Biochemist: The target is a DUF4314 domain-containing protein from the Vibrio harveyi group.

Target sequence: MKIEGMPSQFKVNMVKNSFPEGTRIEMLSMQNDPDPIPTGTKGTVKSVDDMGTLLMSWDNGRTLGVCVLEGDEVKII

Starting antibody Fv, each chain numbered sequentially: VH: EVQLQQSGPELVQPGASVKISCKTSGYNFTSYKLHWVKQSHGKSLEWIGGILPSNGQTSYKQSFKDKATLTVDKSSSTAYMELNSLTSEDSAVYYCATNLHGYWGQGTLVTVSA VL: DILLTQSPAILSVSPGERVSFSCRASQSVLLFMHWFQQRINGSPRLLIEYIMFSASGIPSRFSGSGSGTDFTLTINSVESEDIADYYCQQSLYGRYTFGSGTKLEIK

Folding the sequences together gives this model.
Amino acid sequence: MKIEGMPSQFKVNMVKNSFPEGTRIEMLSMQNDPDPIPTGTKGTVKSVDDMGTLLMSWDNGRTLGVCVLEGDEVKII
Amino acid sequence: EVQLQQSGPELVQPGASVKISCKTSGYNFTSYKLHWVKQSHGKSLEWIGGILPSNGQTSYKQSFKDKATLTVDKSSSTAYMELNSLTSEDSAVYYCATNLHGYWGQGTLVTVSA
Amino acid sequence: DILLTQSPAILSVSPGERVSFSCRASQSVLLFMHWFQQRINGSPRLLIEYIMFSASGIPSRFSGSGSGTDFTLTINSVESEDIADYYCQQSLYGRYTFGSGTKLEIK
């Protein structure tokens, strides 16, 4: 029998609460991506999806998402 | 099963350098940042820095920027930390850990003789 | 750097008692607060990640709570195997810090 801890949806909701739509962020470190968003790039959080990914509108025109639960590091500005 | 196996204890003289290894297995080495932590005098845990194995990008606590050098060898899934110019204040147990959420090595005792 | 202040430095309790460990951050760490146990001669062991989520294999007697700057680790019924040092650790913005630790003693 699998022991149920806190559901992953609840952890995703904590990400949503920390990064609400409109939050301005700066990229610090994006891991394991062949074309990462460069450190220092600024953008706006559009939403957080069901996997906890920050869906982004970056100021350079890109939209690549941020996975804060997988080690991507950003700064709220 | 995730394992982080560190190299054995080191007894070194002041002014020397030491290189500690952390061999990983049981997970995708490039998926997670690997961190190094110093524990001196029994109680304090102090973050030294981290390295992203996929591209070698490092970050350091400011006080360790001139003390520690982090590297990886992706082909062997092994991380390294080199400590230079050792003094008695560098005597400690040093841990490697996957990102903060999971797995720690057994620790490597470094003793710098007085 | 974000300072994590743990209090008290030592907790001394009887088996079966409820105990709480306090960690206060010098600024908000959002959800990026975690708790570790370290038994004598052992490596740190992750207990709680992201404020309140138990790591795999952690007994249900361990729980976490808090928000922003004030965080609590709780053991609802202390067992003798819980004798250890307990650390909070923040991971906000890629620059990590640990609290100074709280030692748990069993009377």

Structural biologist: All structures and binding outcomes here are computed predictions, not assay measurements.

Biochemist: Would you expect VL p.Tyr50Ser with VL p.Phe53Val to loosen the hold on the target?

Structural biologist: Yes, the predicted hold loosens greatly. In CDR-L2, Tyr50 rests on target Leu69, and Phe53 on target Met6, Phe10, Lys11 and Met14. Their smaller replacements reach only Lys11, probably leaving a largely hydrophobic surface uncovered. The starting design remains the reference.

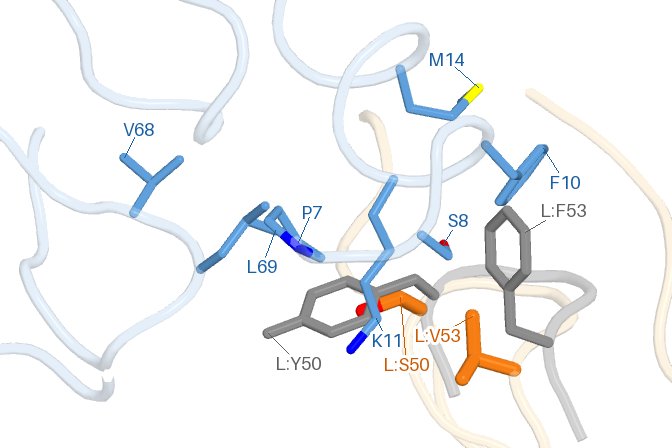
VL p.Tyr50Ser and p.Phe53Val near target Phe10, Lys11, Met14 and Leu69, with old side chains gray, new ones orange and target residues blue. The close-ups each come from a single predicted structure, whose polar contacts are dashed; the text follows the consensus of the predictions, so the two can differ.

Biochemist: Does VL p.Met52Tyr with VL p.Tyr93Asn leave binding intact?

Structural biologist: Yes, predicted binding improves, making this the reference. Tyr52 keeps methionine's contacts with target Phe10 and Met14. In CDR-L3, Asn93 gives up target Leu28 and Val74 but retains Lys75 and the hydrogen bond to Ile76's backbone, so a ring seems unnecessary there. VL Tyr96 also gains contact with target Glu73. I can't credit either mutation alone.

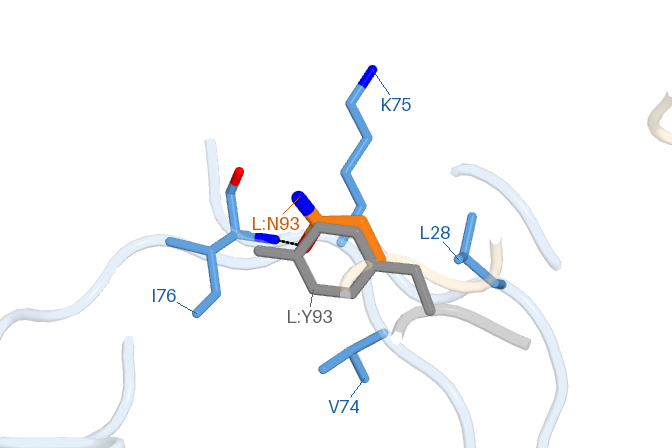
VL p.Tyr93Asn beside target Leu28, Val74, Lys75 and Ile76.

Biochemist: How's binding affected by VH p.Tyr32Gln with VL p.Tyr50Val?

Structural biologist: Negatively, in the prediction. VH Tyr32, in CDR-H1, lies against target Gln31 and hydrogen-bonds to Asn32, whereas glutamine only grazes Gln31. Valine at VL 50 loses the hydrogen bond to target Val68's backbone and hardly reaches Leu69. Either loss could matter.

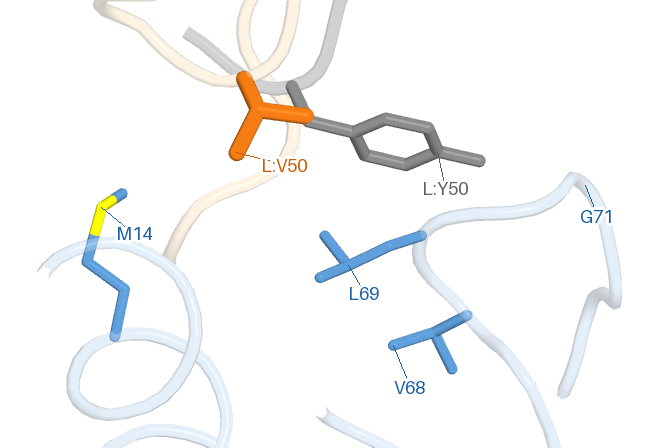
VL p.Tyr50Val near target Met14, Val68 and Leu69.

Biochemist: What's the impact of VH p.Leu100Gln with VH p.His101Leu on binding strength?

Structural biologist: Predicted strength increases, and this candidate becomes the reference. Neither original CDR-H3 residue makes a lasting target contact, nor does Leu101. Gln100, however, meets target Gly71 and hydrogen-bonds to its backbone, which plausibly suits an amide better than leucine. VH Gln57 also gains a bond to target Leu28's backbone.

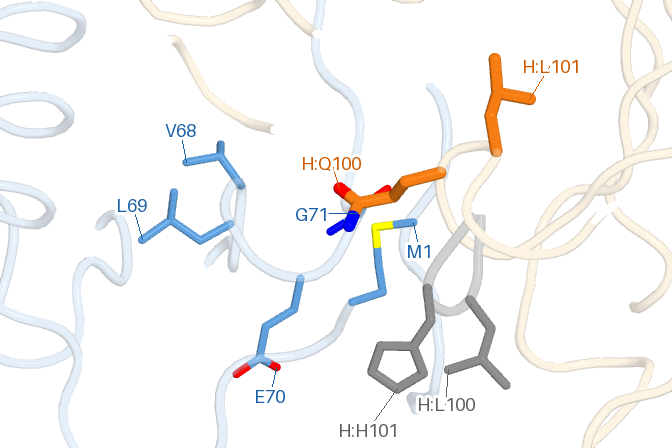
VH p.Leu100Gln and p.His101Leu near target Glu70 and Gly71, with the old binder overlaid on the new pose.

Biochemist: Is binding better after VH p.Lys33Asn with VL p.Tyr50Val, or not?

Structural biologist: It's predicted to be worse. Asn33 keeps the backbone hydrogen bond with target Gln31 and adds a bond to Ser29, but forfeits lysine's salt bridge to Glu73. Val50 touches target Leu69 but has no hydroxyl to offer Val68's backbone. The new bond apparently doesn't cover those losses.

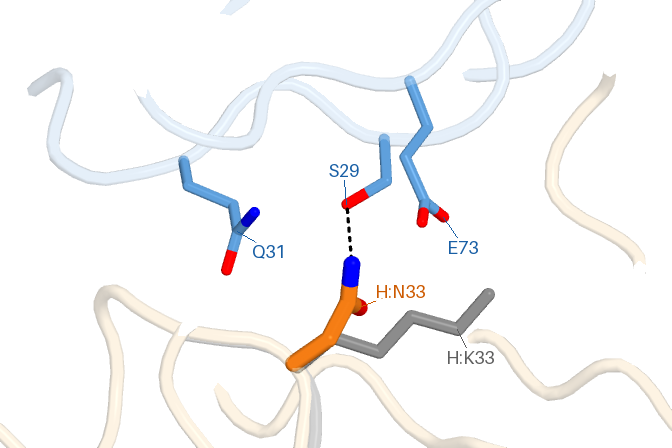
VH p.Lys33Asn beside target Ser29, Gln31 and Glu73.

Biochemist: Tighter or looser after VL p.Leu30Phe with VL p.Phe53Leu?

Structural biologist: Much looser, as modelled. In CDR-L1, Phe30 keeps target Ser18 and adds Ile76. But Leu53 retains only target Lys11, dropping Phe10 and Met14, and VL Ile51 loses Met14 too. I suspect that helix needs a broad ring, and hydrophobicity alone isn't enough.

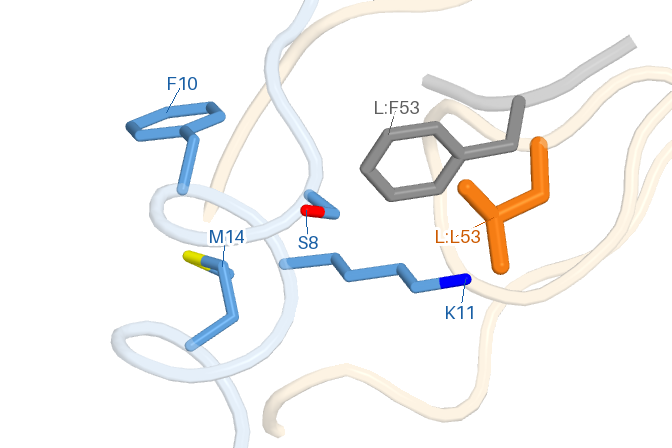
VL p.Phe53Leu beside target Phe10, Lys11 and Met14.

Biochemist: Would you expect VL p.Tyr52Ser with VL p.Phe53Trp to loosen the hold?

Structural biologist: Yes, it loosens in the prediction. Ser52 only brushes target Phe10 and Met14, which tyrosine covers. Trp53 keeps target Lys11 but trades those same two residues for Leu69. Both positions thus retreat from the hydrophobic patch, a likely cause.

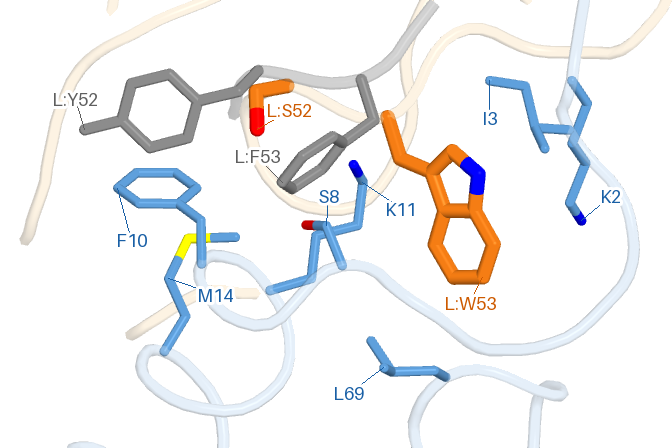
VL p.Tyr52Ser and p.Phe53Trp near target Phe10, Lys11, Met14 and Leu69.

Biochemist: Does VH p.Leu101Glu with VL p.Tyr96Leu leave binding intact?

Structural biologist: No, predicted binding suffers. VH 101 has no persistent target contact either way. VL Tyr96 lies against target Glu73 and hydrogen-bonds to it, while leucine does neither, and VL Asn93 loses its bond to target Ile76. Those losses may outweigh new CDR-H3 contacts with target Glu70 and Gly71.

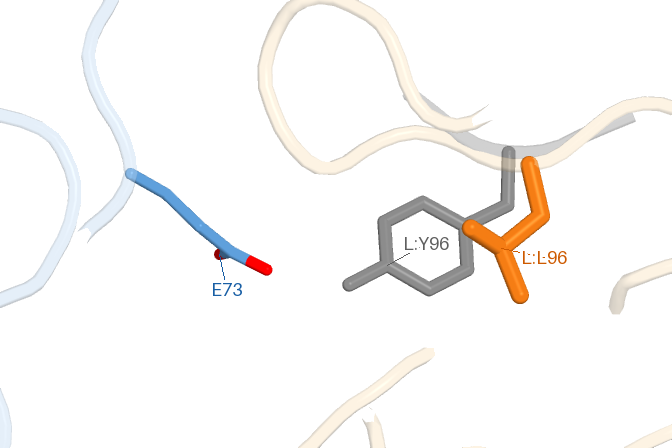
VL p.Tyr96Leu beside target Glu73.

Biochemist: How's binding affected by VH p.Ser31Lys with VL p.Ser91Asn?

Structural biologist: Positively, by prediction, so this is the new reference. Lys31 keeps serine's packing and backbone-to-backbone bond with target Asn32. Asn91 just grazes target Glu73, where serine has no stable contact. That explains little, so the benefit may be indirect: VH Asn99 gains hydrogen bonds to target Gln31 and Glu70's backbone, and VL Tyr50 reaches target Lys11.

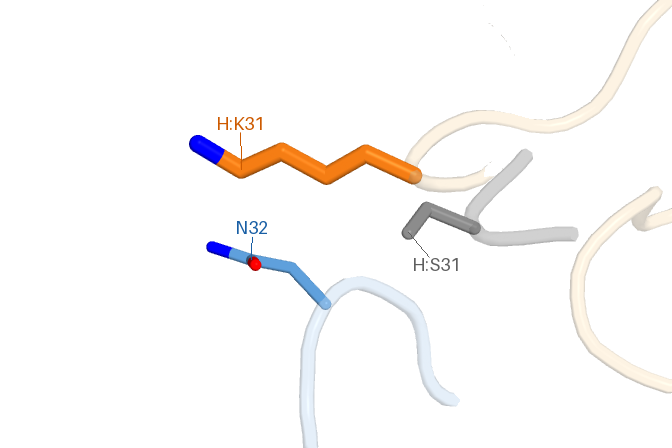
VH p.Ser31Lys beside target Asn32.

Biochemist: What do VH p.Asn99Glu and VL p.Gly94Gln together do to binding strength?

Structural biologist: Predicted strength falls sharply. No reliable pose emerges, so the new contacts are unknown. In the reference, Asn99 bonds to target Gln31 and Glu70, and Gly94 skims target Leu28, Glu73 and Val74. Negative charge near those glutamates, or bulk replacing glycine, could be responsible.

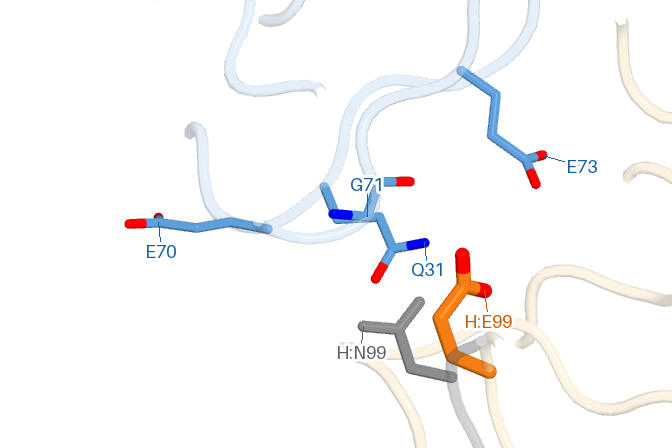
VH p.Asn99Glu with target Gln31, Glu70, Gly71 and Glu73.

Biochemist: Is binding better after VL p.Phe53Leu with VL p.Gly94Ser?

Structural biologist: No, it's predicted to be far worse. Ser94 gains a hydrogen bond to target Glu73, but Leu53 loses Phe10 while keeping Lys11 and Met14. VL Ile51 also leaves Met14, and the framework's VL Glu49 loses its salt bridge to Lys11. Leucine again seems to weaken the surrounding contacts, though serine may contribute.

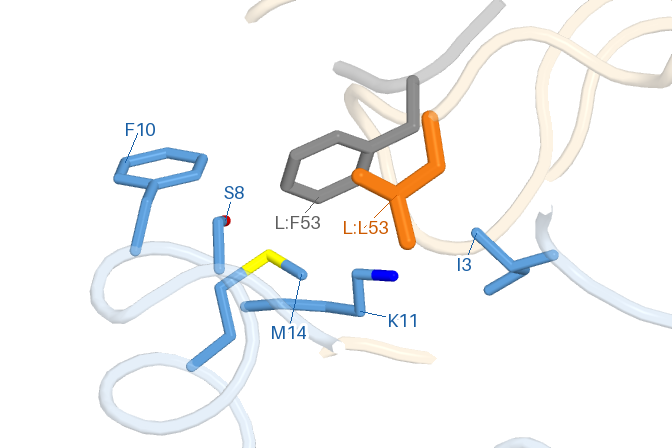
VL p.Phe53Leu near target Ser8, Phe10, Lys11 and Met14.

Biochemist: Tighter or looser after VL p.Phe53Trp with VL p.Asn91Tyr?

Structural biologist: Looser, as computed. Trp53 preserves contact with target Phe10, Lys11 and Met14, and Tyr91 swaps a faint touch on Glu73 for one on Val68. VL Tyr50 loses target Lys11 but bonds to Leu69's backbone. These contacts don't clearly explain the decline.

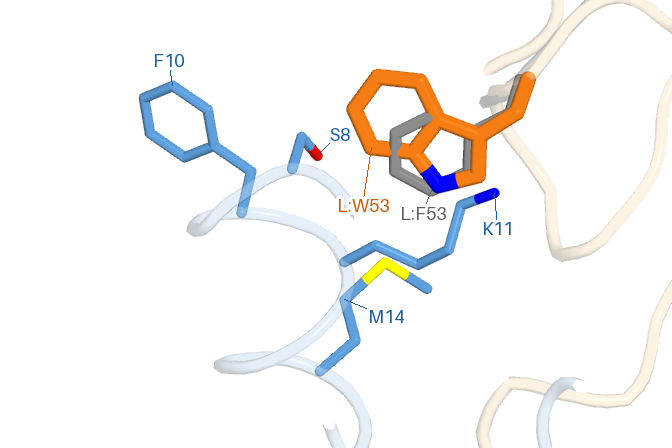
VL p.Phe53Trp beside target Phe10, Lys11 and Met14.

Biochemist: Would you expect VH p.Lys31Ser with VL p.Tyr52Met to loosen the hold?

Structural biologist: No, the predicted hold is about the same, and the reference stays. Both mutations restore starting residues. Ser31 keeps the backbone bond to target Asn32 and adds another hydrogen bond, while Met52 keeps target Met14 but loses Phe10. Either both positions tolerate these swaps or the effects cancel.

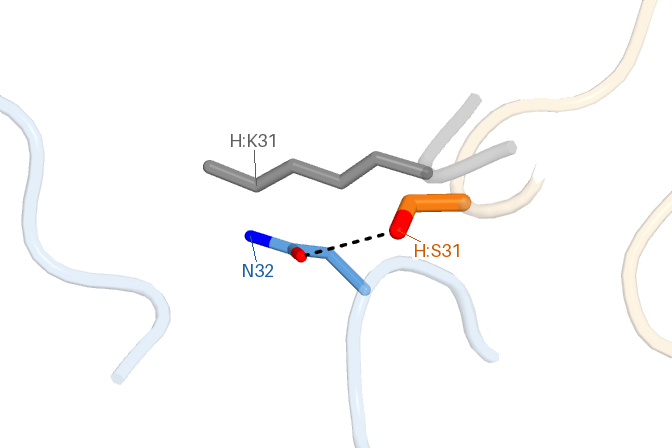
VH p.Lys31Ser beside target Asn32.

Biochemist: Does VL p.Phe53Gln with VL p.Gly94Gln leave binding intact?

Structural biologist: No, predicted binding is badly impaired. Gln53 hydrogen-bonds to target Ser8 and keeps Lys11, but abandons Phe10 and Met14. Gln94 presses on target Leu28 and bonds to Glu73, while VL Tyr96 loses its packing against Glu73. Added polar bonds seem a poor substitute for aromatic packing.

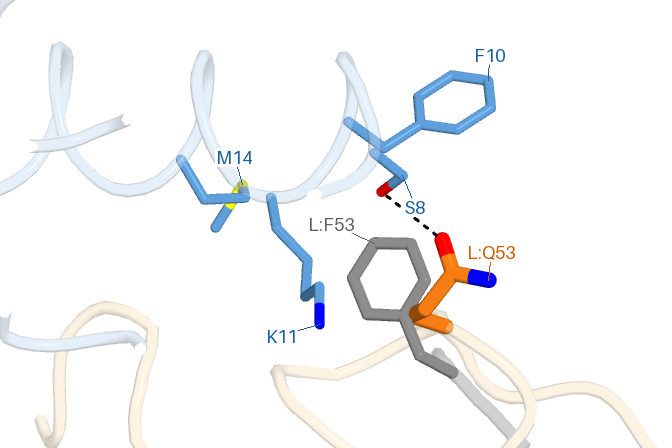
VL p.Phe53Gln near target Ser8, Phe10, Lys11 and Met14.

Biochemist: How's binding affected by VL p.Leu92Phe with VL p.Asn93Trp?

Structural biologist: Very negatively, in the prediction. Phe92 loses leucine's light touch on target Ile76. Trp93 lies against target Lys75 and Ile76 but lacks the hydrogen bond to Ile76's backbone that both asparagine and tyrosine make. That bond may matter more than added bulk.

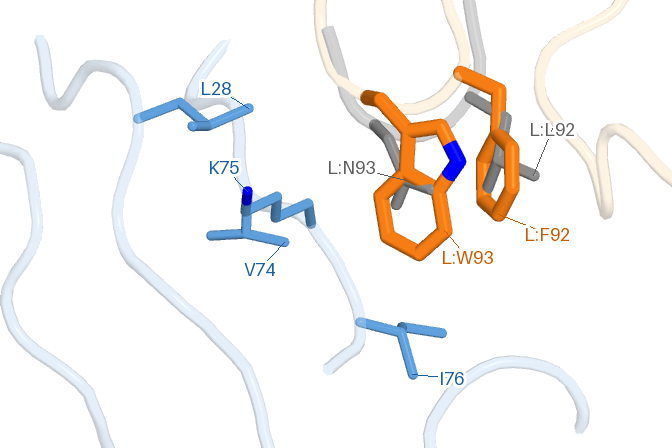
VL p.Leu92Phe and p.Asn93Trp near target Leu28, Val74, Lys75 and Ile76.

Biochemist: Which design is best overall?

Structural biologist: The ninth candidate, with a confidently modelled interface and far better predicted binding than the start. It carries VH p.Ser31Lys, p.Leu100Gln and p.His101Leu, plus VL p.Met52Tyr, p.Ser91Asn and p.Tyr93Asn.

Its sequence: VH: EVQLQQSGPELVQPGASVKISCKTSGYNFTKYKLHWVKQSHGKSLEWIGGILPSNGQTSYKQSFKDKATLTVDKSSSTAYMELNSLTSEDSAVYYCATNQLGYWGQGTLVTVSA VL: DILLTQSPAILSVSPGERVSFSCRASQSVLLFMHWFQQRINGSPRLLIEYIYFSASGIPSRFSGSGSGTDFTLTINSVESEDIADYYCQQNLNGRYTFGSGTKLEIK

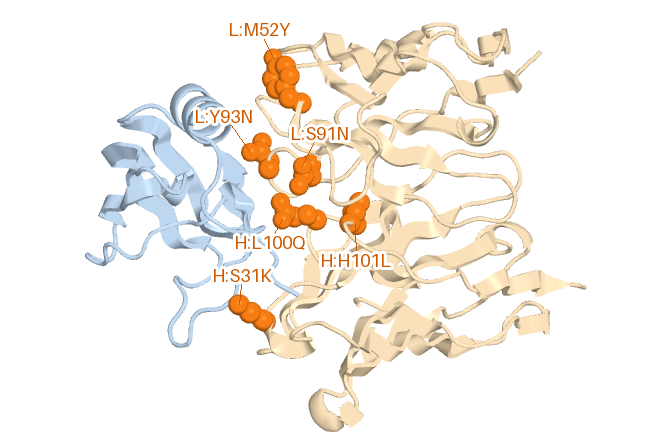
The whole final complex, with the target pale blue, the binder pale orange and side chains differing from the start as orange spheres.

Biochemist: What does this target want from a binder?

Structural biologist: The predictions favor hydrophobic cover for the target helix bearing Phe10 and Met14: phenylalanine at VL 53, supported by VL Ile51 and tyrosine or methionine at VL 52. VL Tyr50 suits target Val68 and Leu69 by combining packing with a backbone hydrogen bond, and VL Glu49 pairs with target Lys11.

Elsewhere they favor well-placed polar groups: VH Lys33 and VL Tyr96 for target Glu73, VH Asn99 for target Gln31 and Glu70, VH Gln100 by target Gly71, and VL Asn93 for target Ile76's backbone.

They disfavor replacing VL Phe53, especially with nonaromatic residues, shrinking VL Tyr50, enlarging VL Gly94, acid at VH 99, and bulk that costs VL 93 its hydrogen bond. Since every candidate pairs two mutations, these individual preferences remain inferences.